The target is a HEAT repeat domain-containing protein from Maricaulis, or possibly one domain of it, and the binder is a 115-residue nanobody.

Target sequence: MTTKLEPLDIVSLAMECESLDDLTPVLEQAAASQDPWVINAGILAIGHAARRFKSFPLAMKQSLWSRVHDFPDHASNLRGTCLTAQDDIDHFKAKGI

Starting nanobody: EVQLVESGGGLVQAGESLRLSCAASGSISDIDVMGWYRQPPGKQREGVAAIDGRGNLLYAESVKGRFAISKANAKNTVYLQMNSLRPEDTAVYYCKVISERPSYWGQGTQVTVSS

Here is the predicted structure of the unmutated complex.
Amino acid sequence: MTTKLEPLDIVSLAMECESLDDLTPVLEQAAASQDPWVINAGILAIGHAARRFKSFPLAMKQSLWSRVHDFPDHASNLRGTCLTAQDDIDHFKAKGI
Amino acid sequence: EVQLVESGGGLVQAGESLRLSCAASGSISDIDVMGWYRQPPGKQREGVAAIDGRGNLLYAESVKGRFAISKANAKNTVYLQMNSLRPEDTAVYYCKVISERPSYWGQGTQVTVSS
Repeated sequence: MTTKLEPLDIVSLAMECESLDDLTPVLEQAAASQDPWVINAGILAIGHAARRFKSFPLAMKQSLWSRVHDFPDHASNLRGTCLTAQDDIDHFKAKGI
Repeated sequence: EVQLVESGGGLVQAGESLRLSCAASGSISDIDVMGWYRQPPGKQREGVAAIDGRGNLLYAESVKGRFAISKANAKNTVYLQMNSLRPEDTAVYYCKVISERPSYWGQGTQVTVSS
């Protein structure tokens, strides 16, 4: 198993995976990270899941969004990324599952 | 099919800067992610930085604060500004489009950083 989770790999998986089941474990790992760029990629991945599957793993979304307040506003663009992913959820009428 | 052309590599000394560019031909959507991977000698290819058509950014921790990615949307072109280069940044740098459809890698451009 690959041991280090990189932001580009998270987004690649979100765009290439066959199902949400493939993505969910990677999102759990991303939500636990201390690297705001890994969390940022996990948030973007929720938006990709919403677009591709019209659904997203609700527990993982809640975990990722909860991490935003762990970092200062300027440390990364987490708040902006949340808005982007939420726009995807809303636009594609995706359901949390 | 998307074709990718990288440019801007070369030989520089530690502490100097380089700017890579990657021009894509063909259709690139707002959700597609354009980015850079690199393969250091004898090592596996690793992600470096990426940007999508909406301006969302991705960076590997190893380049945070030293590299900056940007995109010229009208030109389907991404740029990687590489500052404060170190010998360990020596690698072949590849442009890639990350999308739902398969795409080809670019041919790669060599960046060599001497001490």

The site is mostly helical. It includes a stretch of the target from P7 to E16, a surface bearing W37, N40, L44, H48, R51 and R52, and another bearing T81, T84 and D88. Both chains are numbered sequentially, without an antibody numbering scheme. All structures here are computed, and each mutation's effect is inferred from prediction rather than measured. Each mutant is compared with its parent, the best design up to that point.

The first mutant changes I to W at position 98, in CDR3, and is predicted to bind far worse. The binder's I98 rests against target S12. Tryptophan hydrogen-bonds to S12 and reaches M15, and new salt bridges form nearby, but binder I31 and E100 lose their packing against target R51 and R52. The bulky ring may shift the neighboring loops.

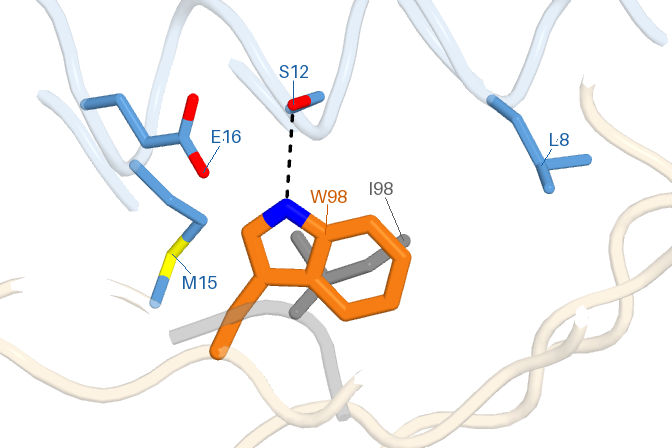
I to W at position 98 near target S12 and M15, with the old side chain gray, the new one orange and target residues blue. Here and below, any dashes link polar atoms that lie close in one sampled model; only those that persist from model to model count as bonds in the text.

Changing K to D at position 96, also in CDR3, is expected to weaken binding greatly. The lysine only grazes target E16, and with aspartate the complex has no reliable predicted arrangement. Swapping a positive charge for a negative one beside a glutamate is a plausible cause.

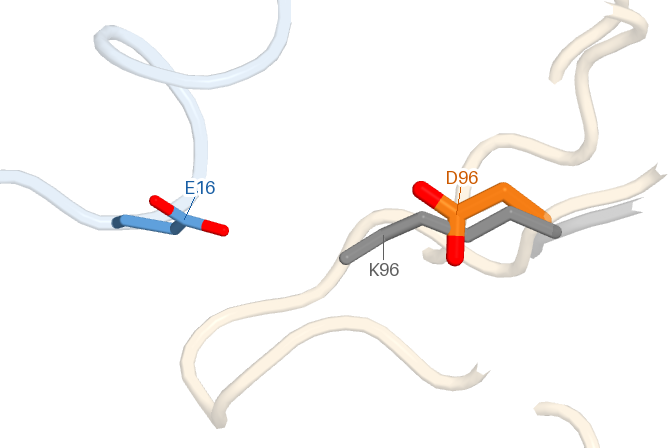
K to D at position 96, with target E16.

For N to F at position 56, in CDR2, the predicted effect on binding is favorable. Asparagine touches target L44, whereas phenylalanine spreads across V11, N40, A41, L44 and T81. The broad nonpolar ring seems to cover enough surface to outweigh some losses, including the salt bridge from binder E100 to target R51. This mutant becomes the parent.

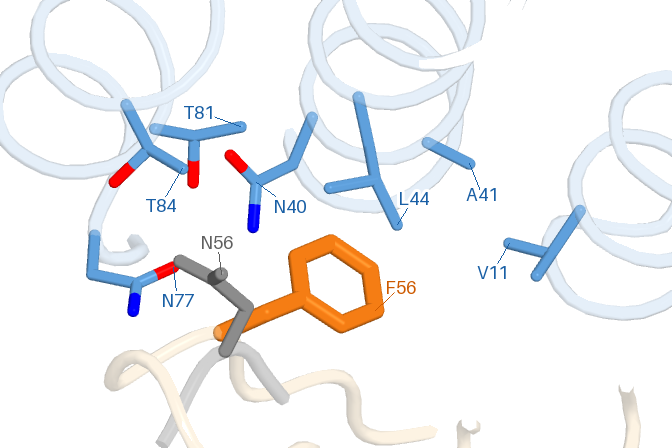
N to F at position 56, with target V11, N40, A41, L44 and T81.

The calculations indicate that D to Y at position 32, in CDR1, strongly disfavors the complex. Aspartate makes only glancing contact with target M15, and the tyrosine mutant cannot be placed with confidence. So faint a contact does not explain so large an effect.

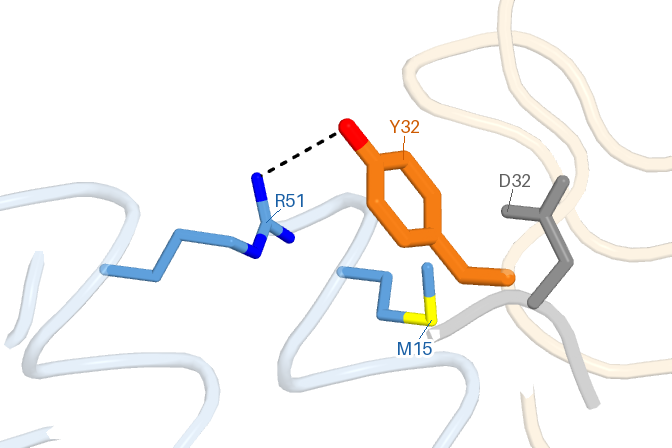
D to Y at position 32, with target M15 and R51.

Next to the parent, the mutant with L to F at position 58, in CDR2, is expected to bind better. Leucine lies against target P7 and L8. Phenylalanine keeps both and adds V11 and L44, apparently filling this hydrophobic patch more fully. Binder F56 gives up V11 and gains T84, binder V33 moves from V11 to M15, and binder E61 gains a backbone hydrogen bond with E6. The new parent carries both F56 and F58.

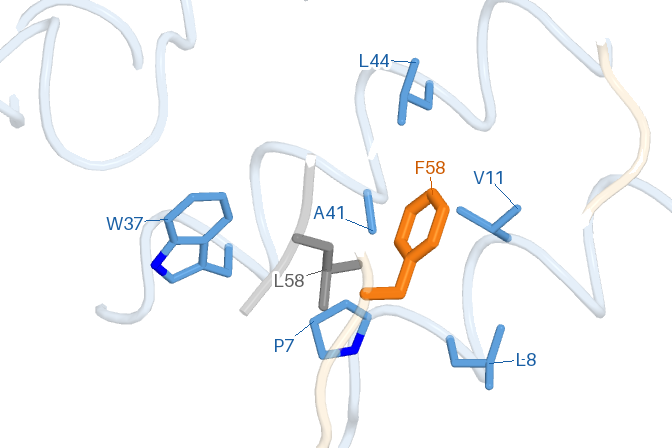
L to F at position 58, with target P7, L8, V11 and L44.

Replacing R with K at position 54, in CDR2, makes the modelled binding much weaker. Arginine forms a salt bridge with target D88, while lysine settles against T84 instead, and the E61 backbone bond disappears. Charge alone seems insufficient: arginine's longer reach and forked tip may be needed to engage D88.

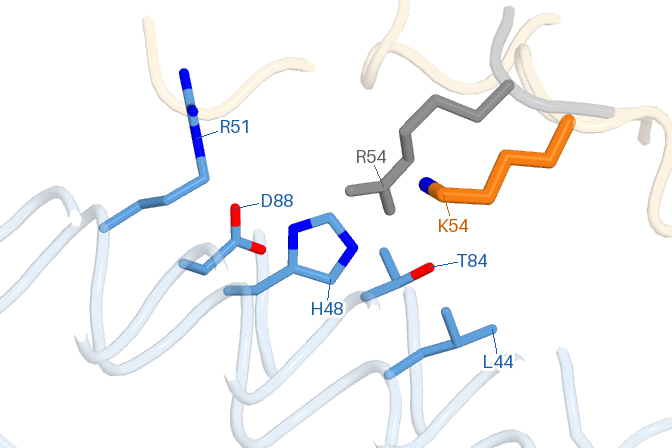
R to K at position 54, with target T84 and D88.

The mutant with D to T at position 32 is predicted to bind less strongly, though the drop is smaller than with tyrosine. Threonine trades the faint touch on target M15 for no consistent contact. Since both replacements fare worse, aspartate may help through its charge or by shaping CDR1, but the contacts do not settle this.

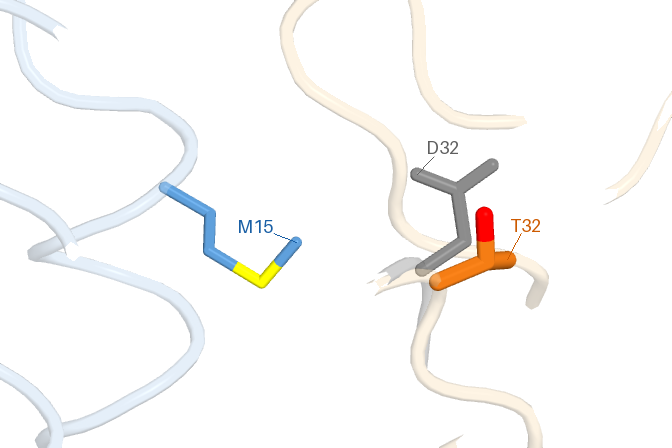
D to T at position 32, with target M15.

For F to V at position 56, the predicted effect is highly unfavorable. The parent's ring spans target L44, T81 and T84, but valine reaches only L44. Binder L57 and F58 gain contacts, while others are lost, including the salt bridge that binder K96 makes with target E16 in this parent. A small hydrophobic side chain appears unable to stand in for the ring.

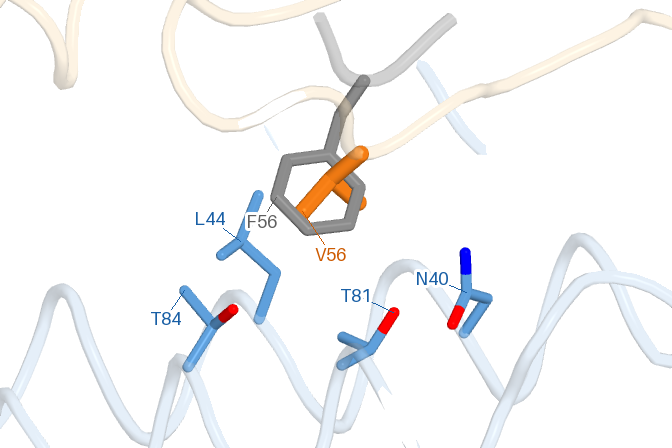
F to V at position 56, with target L44, T81 and T84.

By the calculations, S to K at position 103, in CDR3, works heavily against complex formation. Serine hydrogen-bonds to target E16. Lysine lies along that glutamate and forms a salt bridge with it, while binder V33 loses target M15. The contacts do not fully explain the drop, but they show that an added salt bridge need not improve a design.

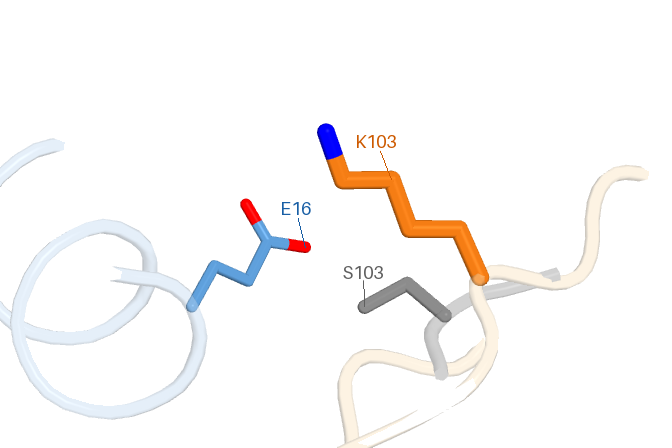
S to K at position 103, with target E16.

Compared with the parent, F to T at position 56 is expected to give far poorer binding. Like valine, threonine keeps target L44 and misses T81 and T84, and a new salt bridge from binder K64 to target D35 does not compensate. Asparagine, valine and threonine all trail phenylalanine here, which suggests that size and flat surface matter.

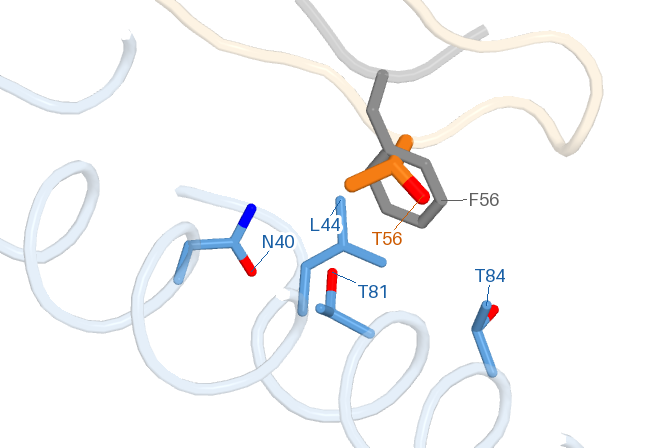
F to T at position 56, with target L44, T81 and T84.

Changing F to H at position 58 is predicted to make the nanobody a much weaker binder. Histidine keeps target P7 and L8 and hydrogen-bonds to E6, but loses V11 and L44. Binder F56 also leaves T81 and T84 for P7, L8 and V11. A smaller, polar ring seems a poor match for this hydrophobic patch.

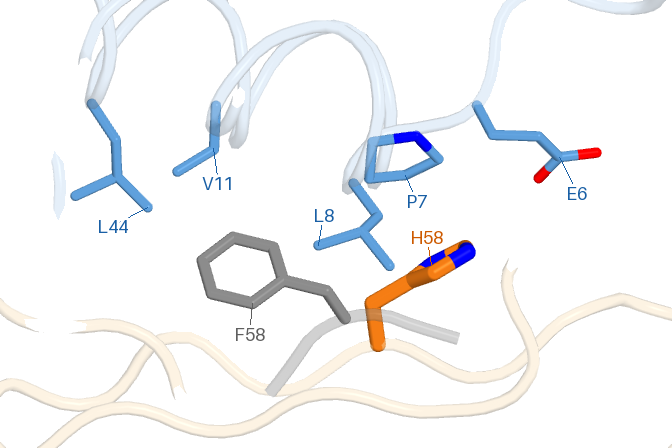
F to H at position 58, with target E6, P7, L8, V11 and L44.

The mutant with A to R at position 50, in CDR2, is expected to bind far less strongly. Alanine's methyl group sits against target L8, and arginine leaves the binding mode uncertain. There is likely little room for a long, charged side chain.

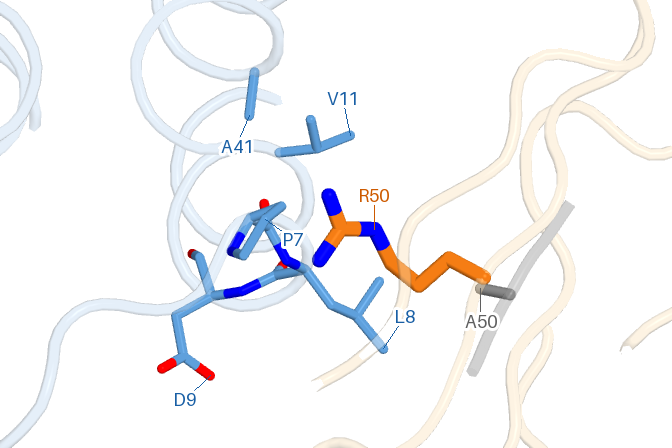
A to R at position 50, laid onto the parent's pose, with target P7, L8 and V11.

For K to F at position 96, the computed effect is sharply unfavorable. The salt bridge to target E16 is no longer possible, and no dependable complex emerges. Both aspartate and phenylalanine remove the positive charge, so that charge is probably what suits this position.

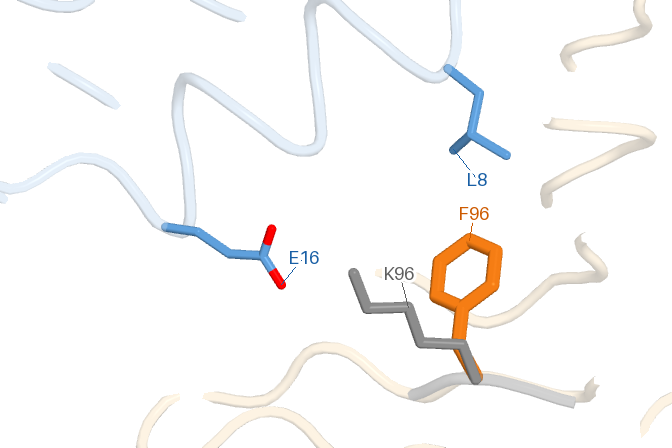
K to F at position 96, laid onto the parent's pose, with target L8 and E16.

The calculations suggest that I to V at position 98 greatly disfavors binding. Valine touches the same target residues as isoleucine, S12, M15 and E16, so its own contacts do not explain the result. Elsewhere, binder F56 slips off T81 and T84 and binder F58 loses V11, hinting that one missing carbon can alter how the whole nanobody sits.

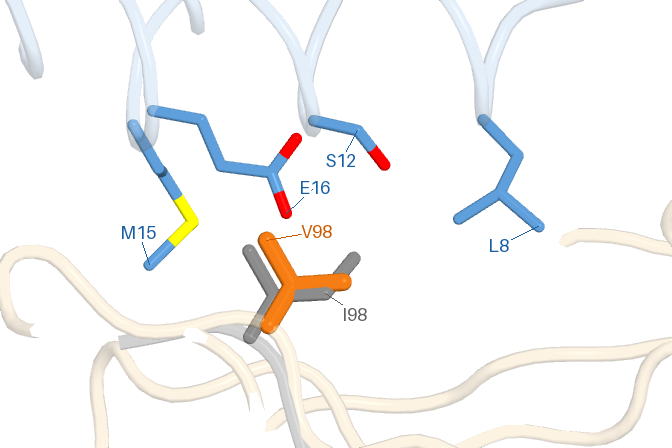
I to V at position 98, with target S12, M15 and E16.

Beside the parent, the mutant with A to D at position 50 is predicted to bind much worse. Alanine's snug contact with target L8 gives way to an unresolved binding mode. Aspartate is larger, and burying its charge against a leucine would likely be costly.

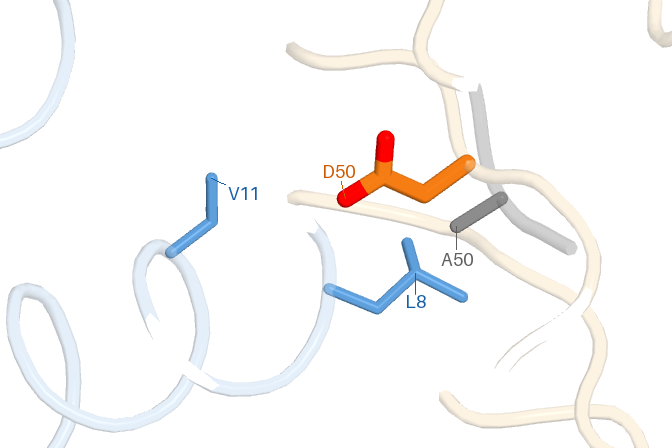
A to D at position 50, with target L8 and V11.

Replacing A with L at position 50 also makes predicted binding far weaker. Leucine should suit target L8 chemically, yet again the model finds no convincing placement. With positive, negative and nonpolar replacements all faring badly, limited space is the simplest inference.

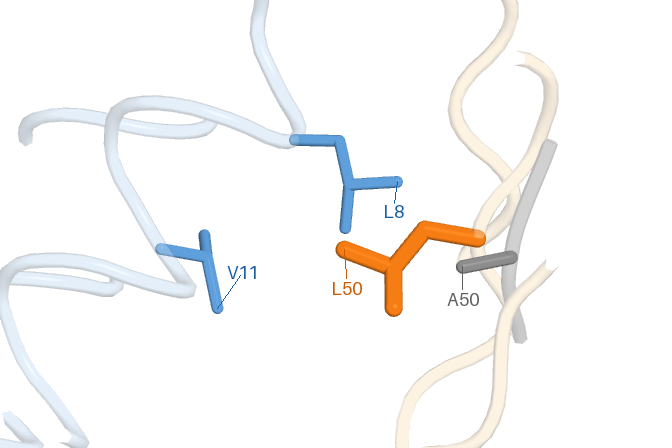
A to L at position 50, laid onto the parent's pose, with target L8 and V11.

The change of I to W at position 98, now on the parent with F56 and F58, is expected to weaken binding severely. Isoleucine fits against target S12, M15 and E16, whereas the tryptophan mutant has no trustworthy bound structure. Since both larger and smaller side chains do worse, this position seems to need a close fit.

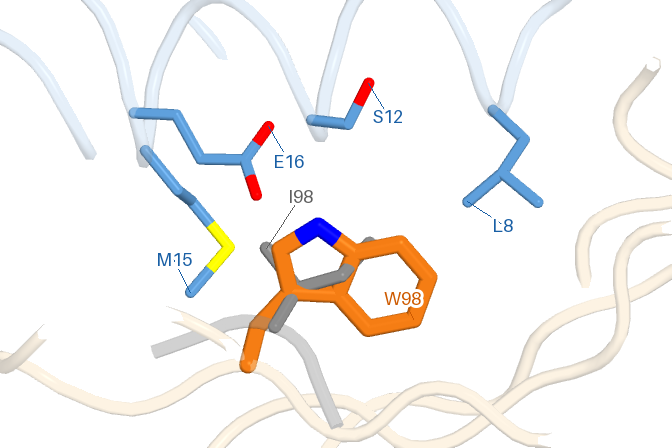
I to W at position 98, laid onto the parent's pose, with target S12, M15 and E16.

The best design overall carries two mutations, N to F at position 56 and L to F at position 58. It is predicted to bind far better than the starting nanobody, with a confidently modelled interface.

Final nanobody: EVQLVESGGGLVQAGESLRLSCAASGSISDIDVMGWYRQPPGKQREGVAAIDGRGFLFYAESVKGRFAISKANAKNTVYLQMNSLRPEDTAVYYCKVISERPSYWGQGTQVTVSS

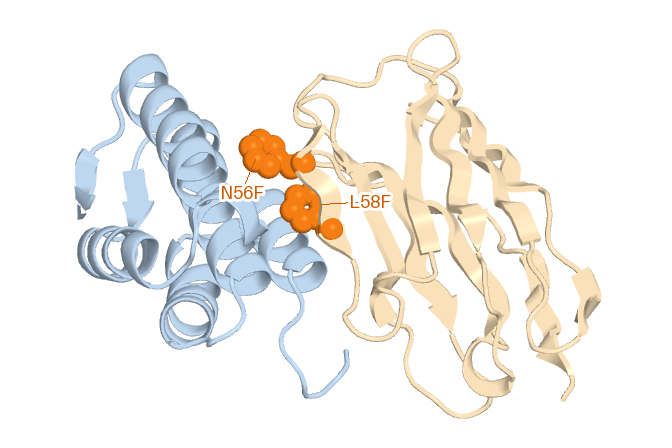
The whole final complex, with the target pale blue, the binder pale orange and the side chains that differ from the start as orange spheres.

Against this target, the predictions favor two large nonpolar rings in the binder's CDR2: F56 across target L44, T81 and T84, and F58 across P7, L8, V11 and L44. They favor tiny A50 against target L8, and the particular shape of I98 against S12, M15 and E16. Among polar contacts, they prefer binder R54 paired with target D88, and K96 with a small S103 at target E16. Binder D32 is also worth keeping, for reasons that remain unclear. The changes to avoid are smaller or polar side chains at 56 and 58, added bulk at 50, resizing 98, removing the charge at 96, and lysine at 54 or 103.